Fitting an antibody to a bacterial monooxygenase

A lysine sits partway along a helix of an antibiotic biosynthesis monooxygenase from Tannerellaceae, offering both a long greasy stem and a charged tip. Our starting antibody Fv gathers around it with loops from its heavy chain (HC) and light chain (LC).

Target sequence: MTSCNGNAQPAEQTETKEAPAPKKEKKTIVCRAVVKDGQQAAFTEVAHKLVEATRQEPGNVSYNLYQSPFDSTMFIFYEEYKDEAAFNAHANSEHFKAFSSAIPDMLAEELNIEQF

Starting design: VH: QVQLVQSGAEVKKPGASVKVSCKASGYKFTGYDINWVRQAPGQGLEWIGVINIKLGLTWLDQKFKDRVTITVDKSTSTAYMELSSLRSEDTAVYYCARLDIKPYAMDYWGQGTLVTVSS VL: EIVLTQSPATLSLSPGERATLSCRASESLDALGFTFMNWFQQKPGQPPKLLIHAGSKLHSGVPSRFSGSGSGTDFTLTISSLEPEDFAVYFCQQDKSDSLTFGGGTKVEIK

A model of the two together, with the target as the first chain:
Amino acid sequence: MTSCNGNAQPAEQTETKEAPAPKKEKKTIVCRAVVKDGQQAAFTEVAHKLVEATRQEPGNVSYNLYQSPFDSTMFIFYEEYKDEAAFNAHANSEHFKAFSSAIPDMLAEELNIEQF
Amino acid sequence: QVQLVQSGAEVKKPGASVKVSCKASGYKFTGYDINWVRQAPGQGLEWIGVINIKLGLTWLDQKFKDRVTITVDKSTSTAYMELSSLRSEDTAVYYCARLDIKPYAMDYWGQGTLVTVSS
Amino acid sequence: EIVLTQSPATLSLSPGERATLSCRASESLDALGFTFMNWFQQKPGQPPKLLIHAGSKLHSGVPSRFSGSGSGTDFTLTISSLEPEDFAVYFCQQDKSDSLTFGGGTKVEIK
């Protein structure tokens, strides 16, 4: 299982071998996480480090984490990158890898990742 | 059981290309990255690159970026690595390996494909 | 590029002896509370086999005589009492950077 910035995207567009849309277009990611009850603080701690490090990437436009006010186990990352290459660099960063390694035991279900 | 089965040995001339296949079974193919690693005879291990299969994103070691193409065919659960402009120093066993995120490590490897480049 | 330097290159020991293998990284392999160091065993004609991940965590199915320790730049693989099947080459490997690298290997051979 990969993190919300990795390869776990069950609602992704039609699978093809073709290259995605033009590489210079802004890349927007919405990653939804549901954590195990009692893991919200641990998840937020590691996620906060990821947010801070990601915002320092030259290709990151924005990176924000939100928690549902009605269900504290539900979180959304809203992420914007200058282009696909910038997102790929994020996905190969040490802070992304560290986050990805920390979270699997905290998650109640697989991450839902949507690309726009 | 998780299994990665690679294509057979290849003998090539300098300047040619080789395409090695890696057929995965026993797990959700799109849920894991595939890495390629090579080992020259009697030498250590050298990482070539990785493909994030779900997203179709590749990352290559800089020394290979102009000569290697990594692709997948999701319908056959098969990854491919193509190395072009072969030189004698490309003689090696080429491995594919699955990368898991827990453990964050290459946990299952193919049996290896010997590529021999000679004139 | 993170360079991994293994020592010794060859370790000649008898069954039942303790093996201590060193790996040094050119920069810290710790990031955000995680250690990006793995250890592999390789026997002739076989692919590498994962032994240790995250610096010290034993991979599923690996005998408890194997252990990994260390942090930052200095790492050790220990085999507490060598079995005949443990005579092999051992590689350290890092995946912290965007270009994964391996150490040169330590060959553990029978004295």

Every structure and outcome here comes from a computer model, and real binding may differ. Numbering is sequential along each chain, with no antibody scheme applied, and residues without an HC or LC label belong to the target.

That lysine is K97. HC Y104 and LC F36 rest against it, while LC D95 and LC S97 make backbone hydrogen bonds with it. The second HC loop covers a neighboring patch around F87 and N88. Salt bridges join HC K28 to E110, HC K102 to D105 and LC K96 to E94. Each variant is built on the running best and compared with it, beginning with the starting design.

What does HC Y104W + LC L32M + LC F34V do?

Prediction: The variant is a poorer predicted binder. HC W104 keeps K97 and adds S100, and LC M32 meets K49, H95 and A98 as the leucine did. The smaller LC V34 holds A98 but loses S101. The antibody also shifts, gaining contacts with A91 and E94 while losing the one with E84 and the backbone hydrogen bond from HC T58 to N88. Any of the swaps could be responsible.

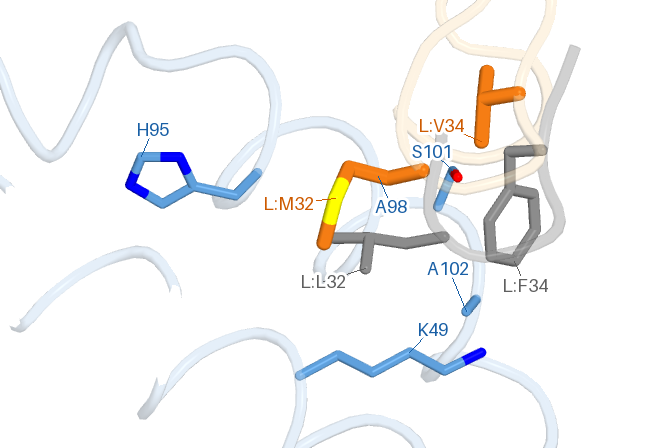
LC L32M and LC F34V near target K49, H95, A98 and S101, with old side chains in gray, new ones in orange and target residues in blue. In every panel, a dashed line is a polar contact in that particular model; a bond that most other predictions lack is treated as absent in the text.

How about HC K54F + HC Y104W?

Prediction: This is a far poorer predicted binder. HC K54 touched N7, near the target's N terminus, and HC Y104 lay against K97. With a hydrophobic ring replacing the lysine and a larger ring replacing the tyrosine, the model cannot place the antibody reliably.

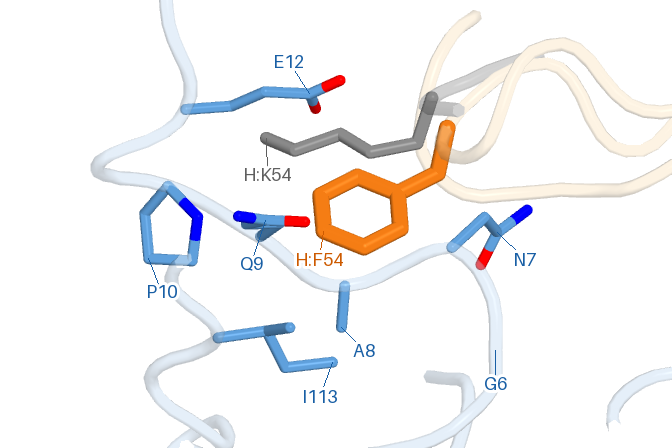
HC K54F, laid onto the earlier design's pose, near target G6, N7, A8 and I113.

What happens with HC Y104W alone?

Prediction: The result is a much poorer predicted binder, with no dependable pose. Tryptophan is bulkier than tyrosine and lacks its hydroxyl, which may suit the space beside K97 less well. Yet it did fit there alongside the LC swaps in the first variant, so a simple clash cannot be the whole story.

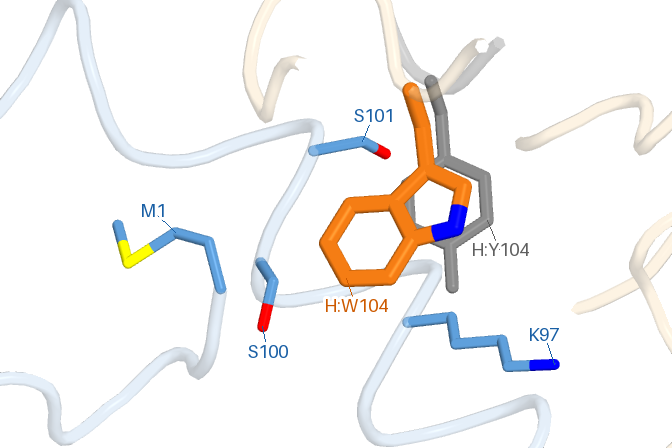
HC Y104W with target M1, K97, S100 and S101.

And HC K54F alone?

Prediction: It too gives a far poorer predicted binder, and the placement is uncertain. A flexible, charged side chain on the third position of a tight turn, or anywhere at a loop's surface, is usually easier to keep in water than a phenylalanine. That may matter here, since the contact with N7 hardly explains so large a drop.

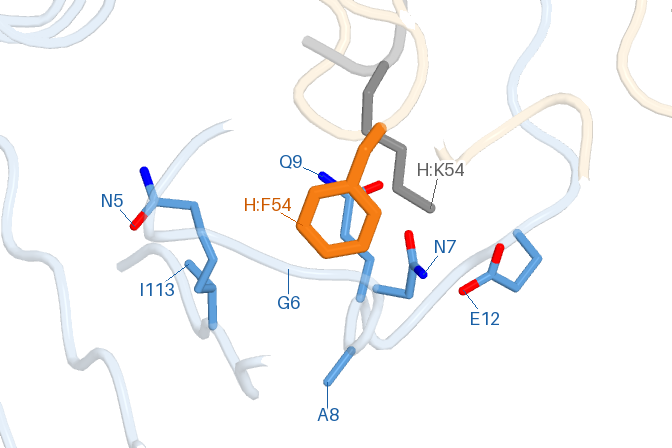
HC K54F among target N5, G6, N7, A8 and I113.

Where does HC K54F + HC Y104W + LC L32M land?

Prediction: It lands as a far poorer predicted binder, without a trustworthy pose. Methionine offers a more flexible chain in place of the leucine against K49, H95 and A98, but does not offset the two HC swaps.

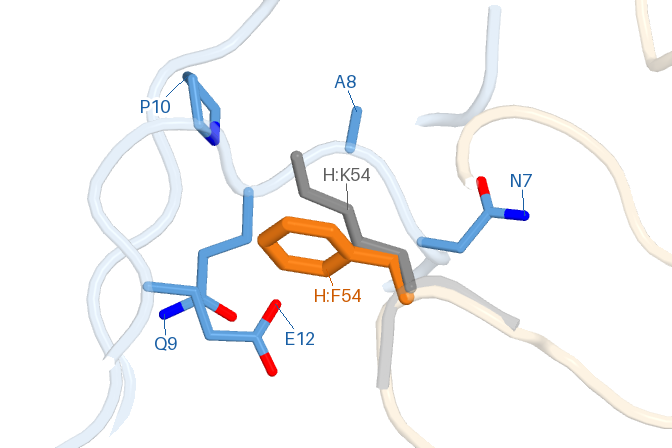
HC K54F, overlaid on the earlier design's pose, beside target N7, A8, Q9 and P10.

What about HC L55M + HC I101V + LC D98Y?

Prediction: The trio makes a much poorer predicted binder. HC L55 sat against F87 and Q115, HC I101 reached M1, T2 and P104, and LC D98 only grazed N92 and K97. No clear complex emerges, so the cost cannot be assigned to any one swap.

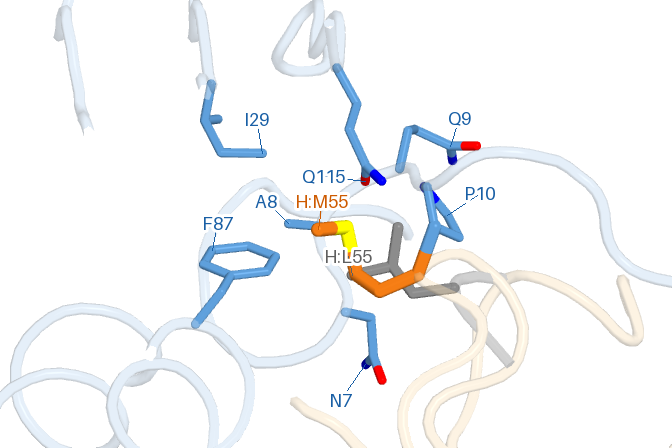
HC L55M with target N7, I29, F87 and Q115.

How does HC K54F + LC L32M fare?

Prediction: It is a far poorer predicted binder, with no settled position on the target. Both the N7 contact and the leucine on the helix are altered, but HC K54F did comparable damage alone, so we learn little about methionine.

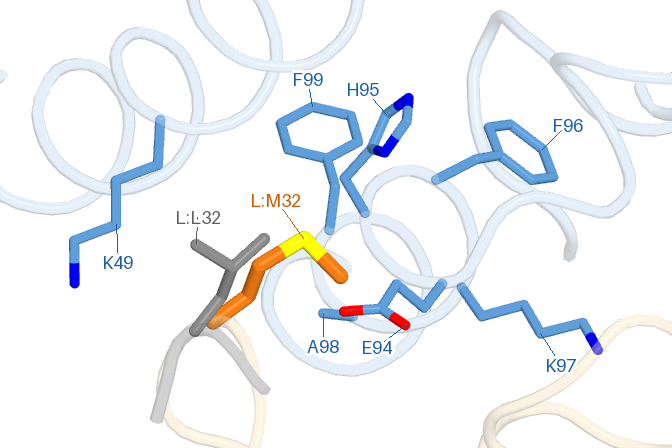
LC L32M, placed on the earlier design's pose, near target K49, E94, H95 and A98.

What comes of HC G31T + HC I53Y + HC L55W?

Prediction: A far poorer predicted binder comes of it, and the model finds no convincing arrangement. HC G31 only brushed M1 and T2, HC I53 had no lasting target contact, and HC L55 leaned on F87 and Q115. Every swap adds bulk, which might crowd the interface or distort the loops.

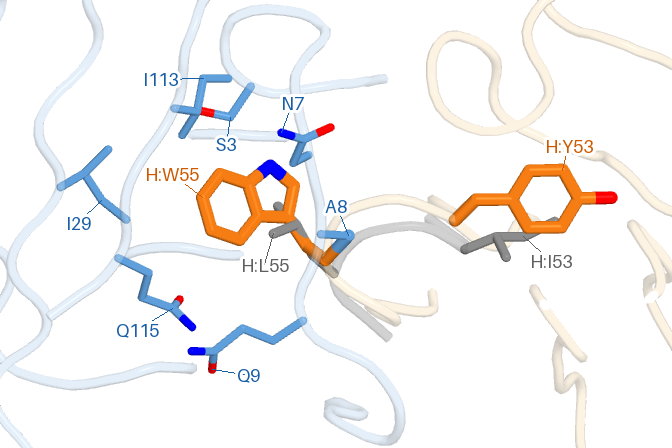
HC L55W and HC I53Y near target N7, I29, I113 and Q115.

What is the effect of HC K102N + LC S97Q?

Prediction: The pair yields a much poorer predicted binder with no reliable pose. HC K102 lay against P104 and paired with D105, a salt bridge that neutral asparagine cannot make. LC Q97 also puts a longer side chain where the backbone bonds with K97. Either change could matter.

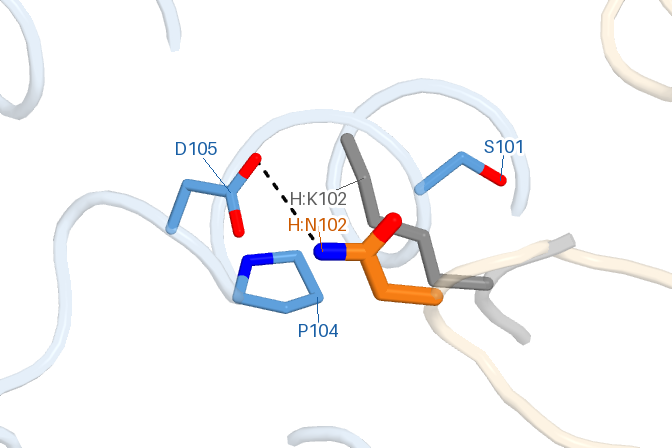
HC K102N beside target S101, P104 and D105.

How does LC F36A + LC D98L turn out?

Prediction: The variant is a far poorer predicted binder, and its placement is unresolved. Alanine removes the ring that covered K97 and A98, while leucine replaces an acid at the fringe of N92 and K97. Lost packing is a plausible cause, though neither swap is tested alone.

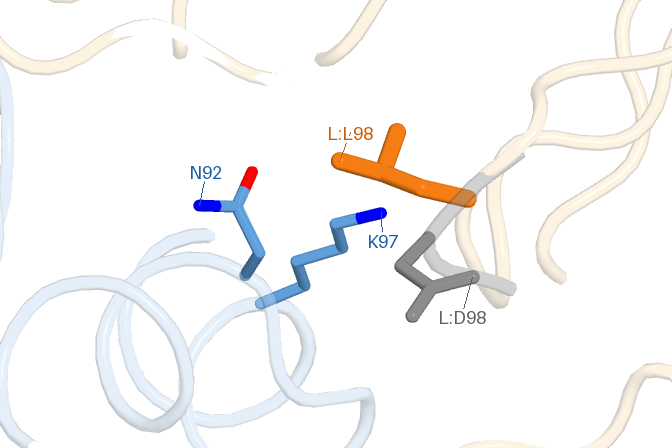
LC D98L, laid onto the earlier design's pose, with target N92 and K97.

What about HC I53V + LC S97R?

Prediction: This makes a much poorer predicted binder, lacking a credible pose. HC I53V trims a residue with no regular target contact. LC S97R brings bulk and positive charge to a position that bonds with K97 through the backbone, and could disturb that loop.

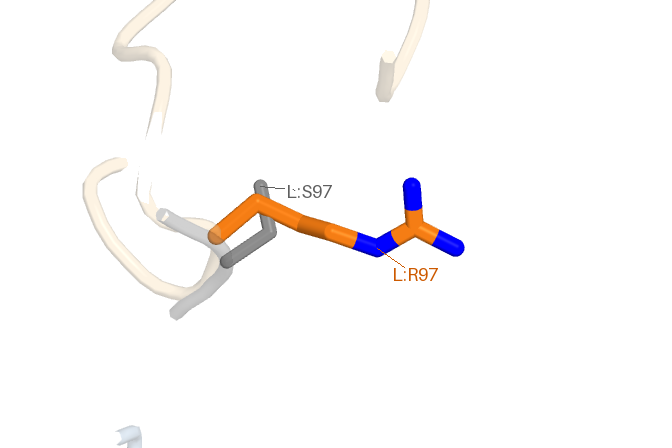
LC S97R, with no target residue close enough to be drawn.

What does HC I101M + LC S97G do?

Prediction: It gives a better predicted binder and becomes the running best. HC M101 settles against S100 on the helix, where the isoleucine had reached M1, T2 and P104. LC G97 keeps the backbone hydrogen bond with K97, showing that this contact needs no side chain. Glycine may let the loop sit more easily, but the credit cannot be split.

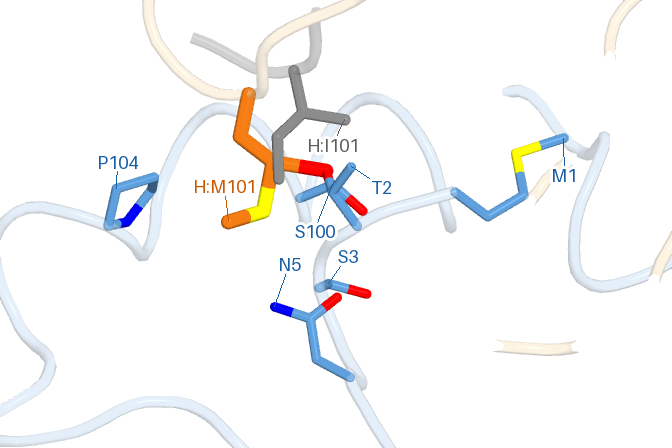
HC I101M with target M1, T2, S100 and P104.

What happens with HC M101Y?

Prediction: Tyrosine makes a better predicted binder, and the swap is carried forward. The ring keeps S100 and also reaches M1 as the antibody shifts. A broad side chain with a polar tip seems suited to this partly polar surface.

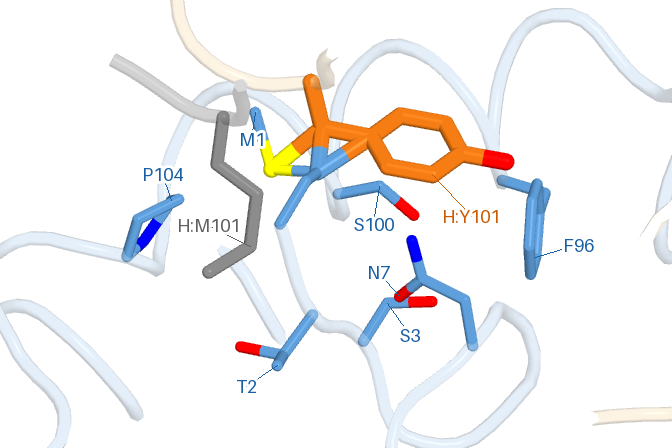
HC M101Y near target M1, F96, S100 and P104.

How does HC L55E fare?

Prediction: The variant is a far poorer predicted binder, which the model cannot position with confidence. In the running best, HC L55 nestles against G6, F87 and I113 and makes a backbone hydrogen bond with Q115. Glutamate would put a charge against that largely hydrophobic patch, a likely reason for the drop.

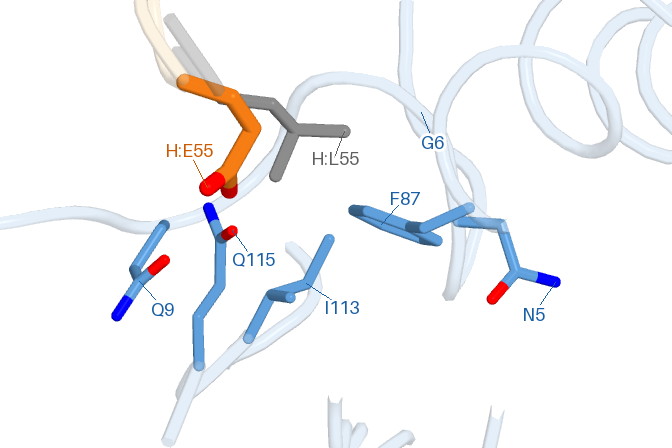
HC L55E, overlaid on the earlier design's pose, near target G6, F87, I113 and Q115.

What does HC K54F do on this running best?

Prediction: It makes a poorer predicted binder. HC K54 now has no persistent target contact, whereas phenylalanine reaches G6, N7, A8 and I113. But the antibody moves, HC T58 loses its backbone hydrogen bond to N88, and HC W59 leaves A89. The new contacts, mostly with the N-terminal stretch, apparently do not repay those lost on the helix.

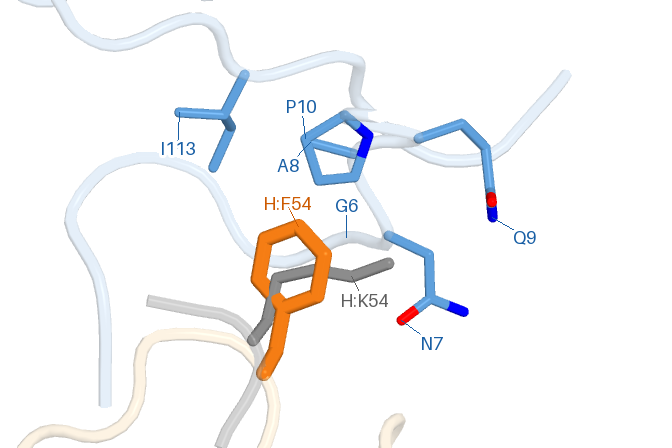
HC K54F with target G6, N7, A8 and I113.

What about HC G56S + LC D95W + LC D98Y?

Prediction: Together they make a better predicted binder, the new running best. LC W95 keeps the backbone hydrogen bond with K97 and now also lies against that lysine, whose stem suits an aromatic ring. LC Y98 trades a backbone hydrogen bond to N92 for packing against A89, N92 and S93. HC S56, like the glycine, makes no steady contact.

As the pose adjusts, LC L32 gains E94 and LC F34 gains A102, while LC F36 leaves K97 and A98. The new rings plausibly drive the gain, though no swap is isolated.

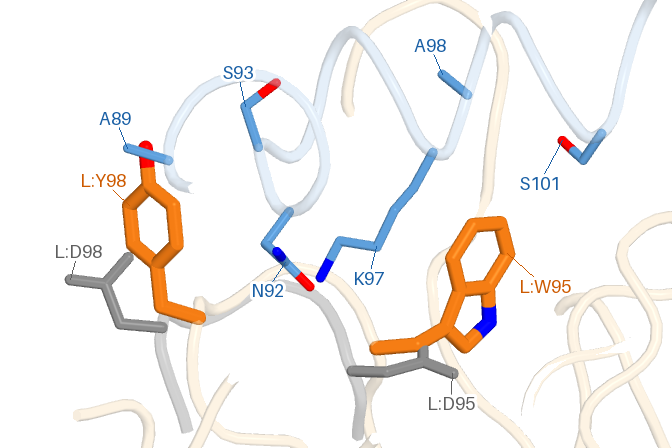
LC D98Y and LC D95W with target A89, N92, S93 and K97.

What is the effect of HC I53V + LC L32M + LC W95D?

Prediction: The result is a far poorer predicted binder, so the running best stands. LC D95 retains the backbone hydrogen bond but gives up the packing against K97. LC M32 keeps H95 and A98 while exchanging E94 for K49, and HC V53 stays off the target. The antibody shifts: LC F36 returns to K97 and A98, but LC F34 loses A98 and A102, and HC L55 loses I113. This fits a useful role for the tryptophan, although the other swaps may share the blame.

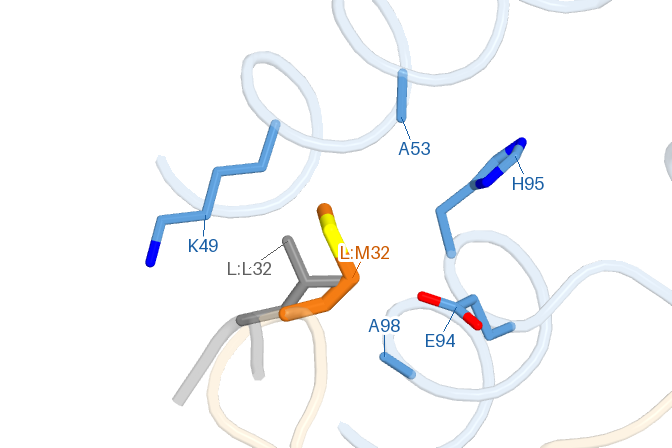
LC L32M near target K49, E94, H95 and A98.

The best design overall carries HC G56S + HC I101Y + LC D95W + LC S97G + LC D98Y. It is a far better predicted binder than the start, with a confidently modelled interface.

Final design: VH: QVQLVQSGAEVKKPGASVKVSCKASGYKFTGYDINWVRQAPGQGLEWIGVINIKLSLTWLDQKFKDRVTITVDKSTSTAYMELSSLRSEDTAVYYCARLDYKPYAMDYWGQGTLVTVSS VL: EIVLTQSPATLSLSPGERATLSCRASESLDALGFTFMNWFQQKPGQPPKLLIHAGSKLHSGVPSRFSGSGSGTDFTLTISSLEPEDFAVYFCQQWKGYSLTFGGGTKVEIK

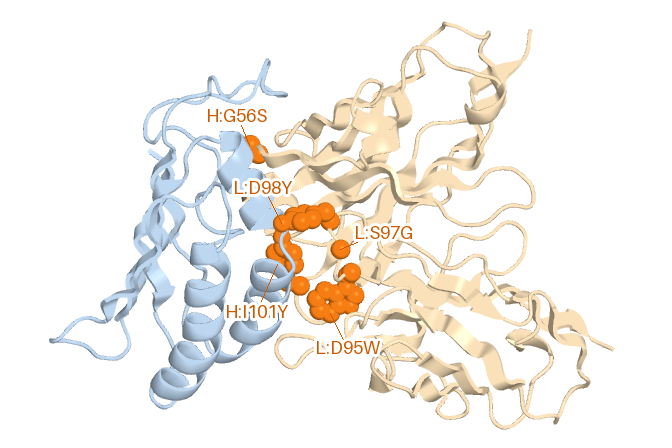
The whole final complex, with the target in pale blue, the binder in pale orange and side chains that differ from the start as orange spheres.

The predictions favor a binder that surrounds K97 with aromatic rings, LC W95 and HC Y104, while keeping backbone hydrogen bonds to it from LC W95 and a small LC G97. Along the same helix, they favor tyrosine at HC 101 against S100, with LC L32 and LC F34 covering A98. Beside it, the best design has HC L55 and HC L57 on F87, HC T58 bonded to N88, and HC W59 and LC Y98 over A89 and N92. HC K28, HC K102 and LC K96 keep their salt bridges to E110, D105 and E94.

The clearest things to avoid are a negative charge at HC 55, phenylalanine at HC 54 and tryptophan at HC 104, each of which lowers predicted binding on its own. Long side chains at LC 97, small ones at LC 34 or LC 36, methionine at LC 32 and loss of the HC 102 charge are also suspect, though they appear only in combinations.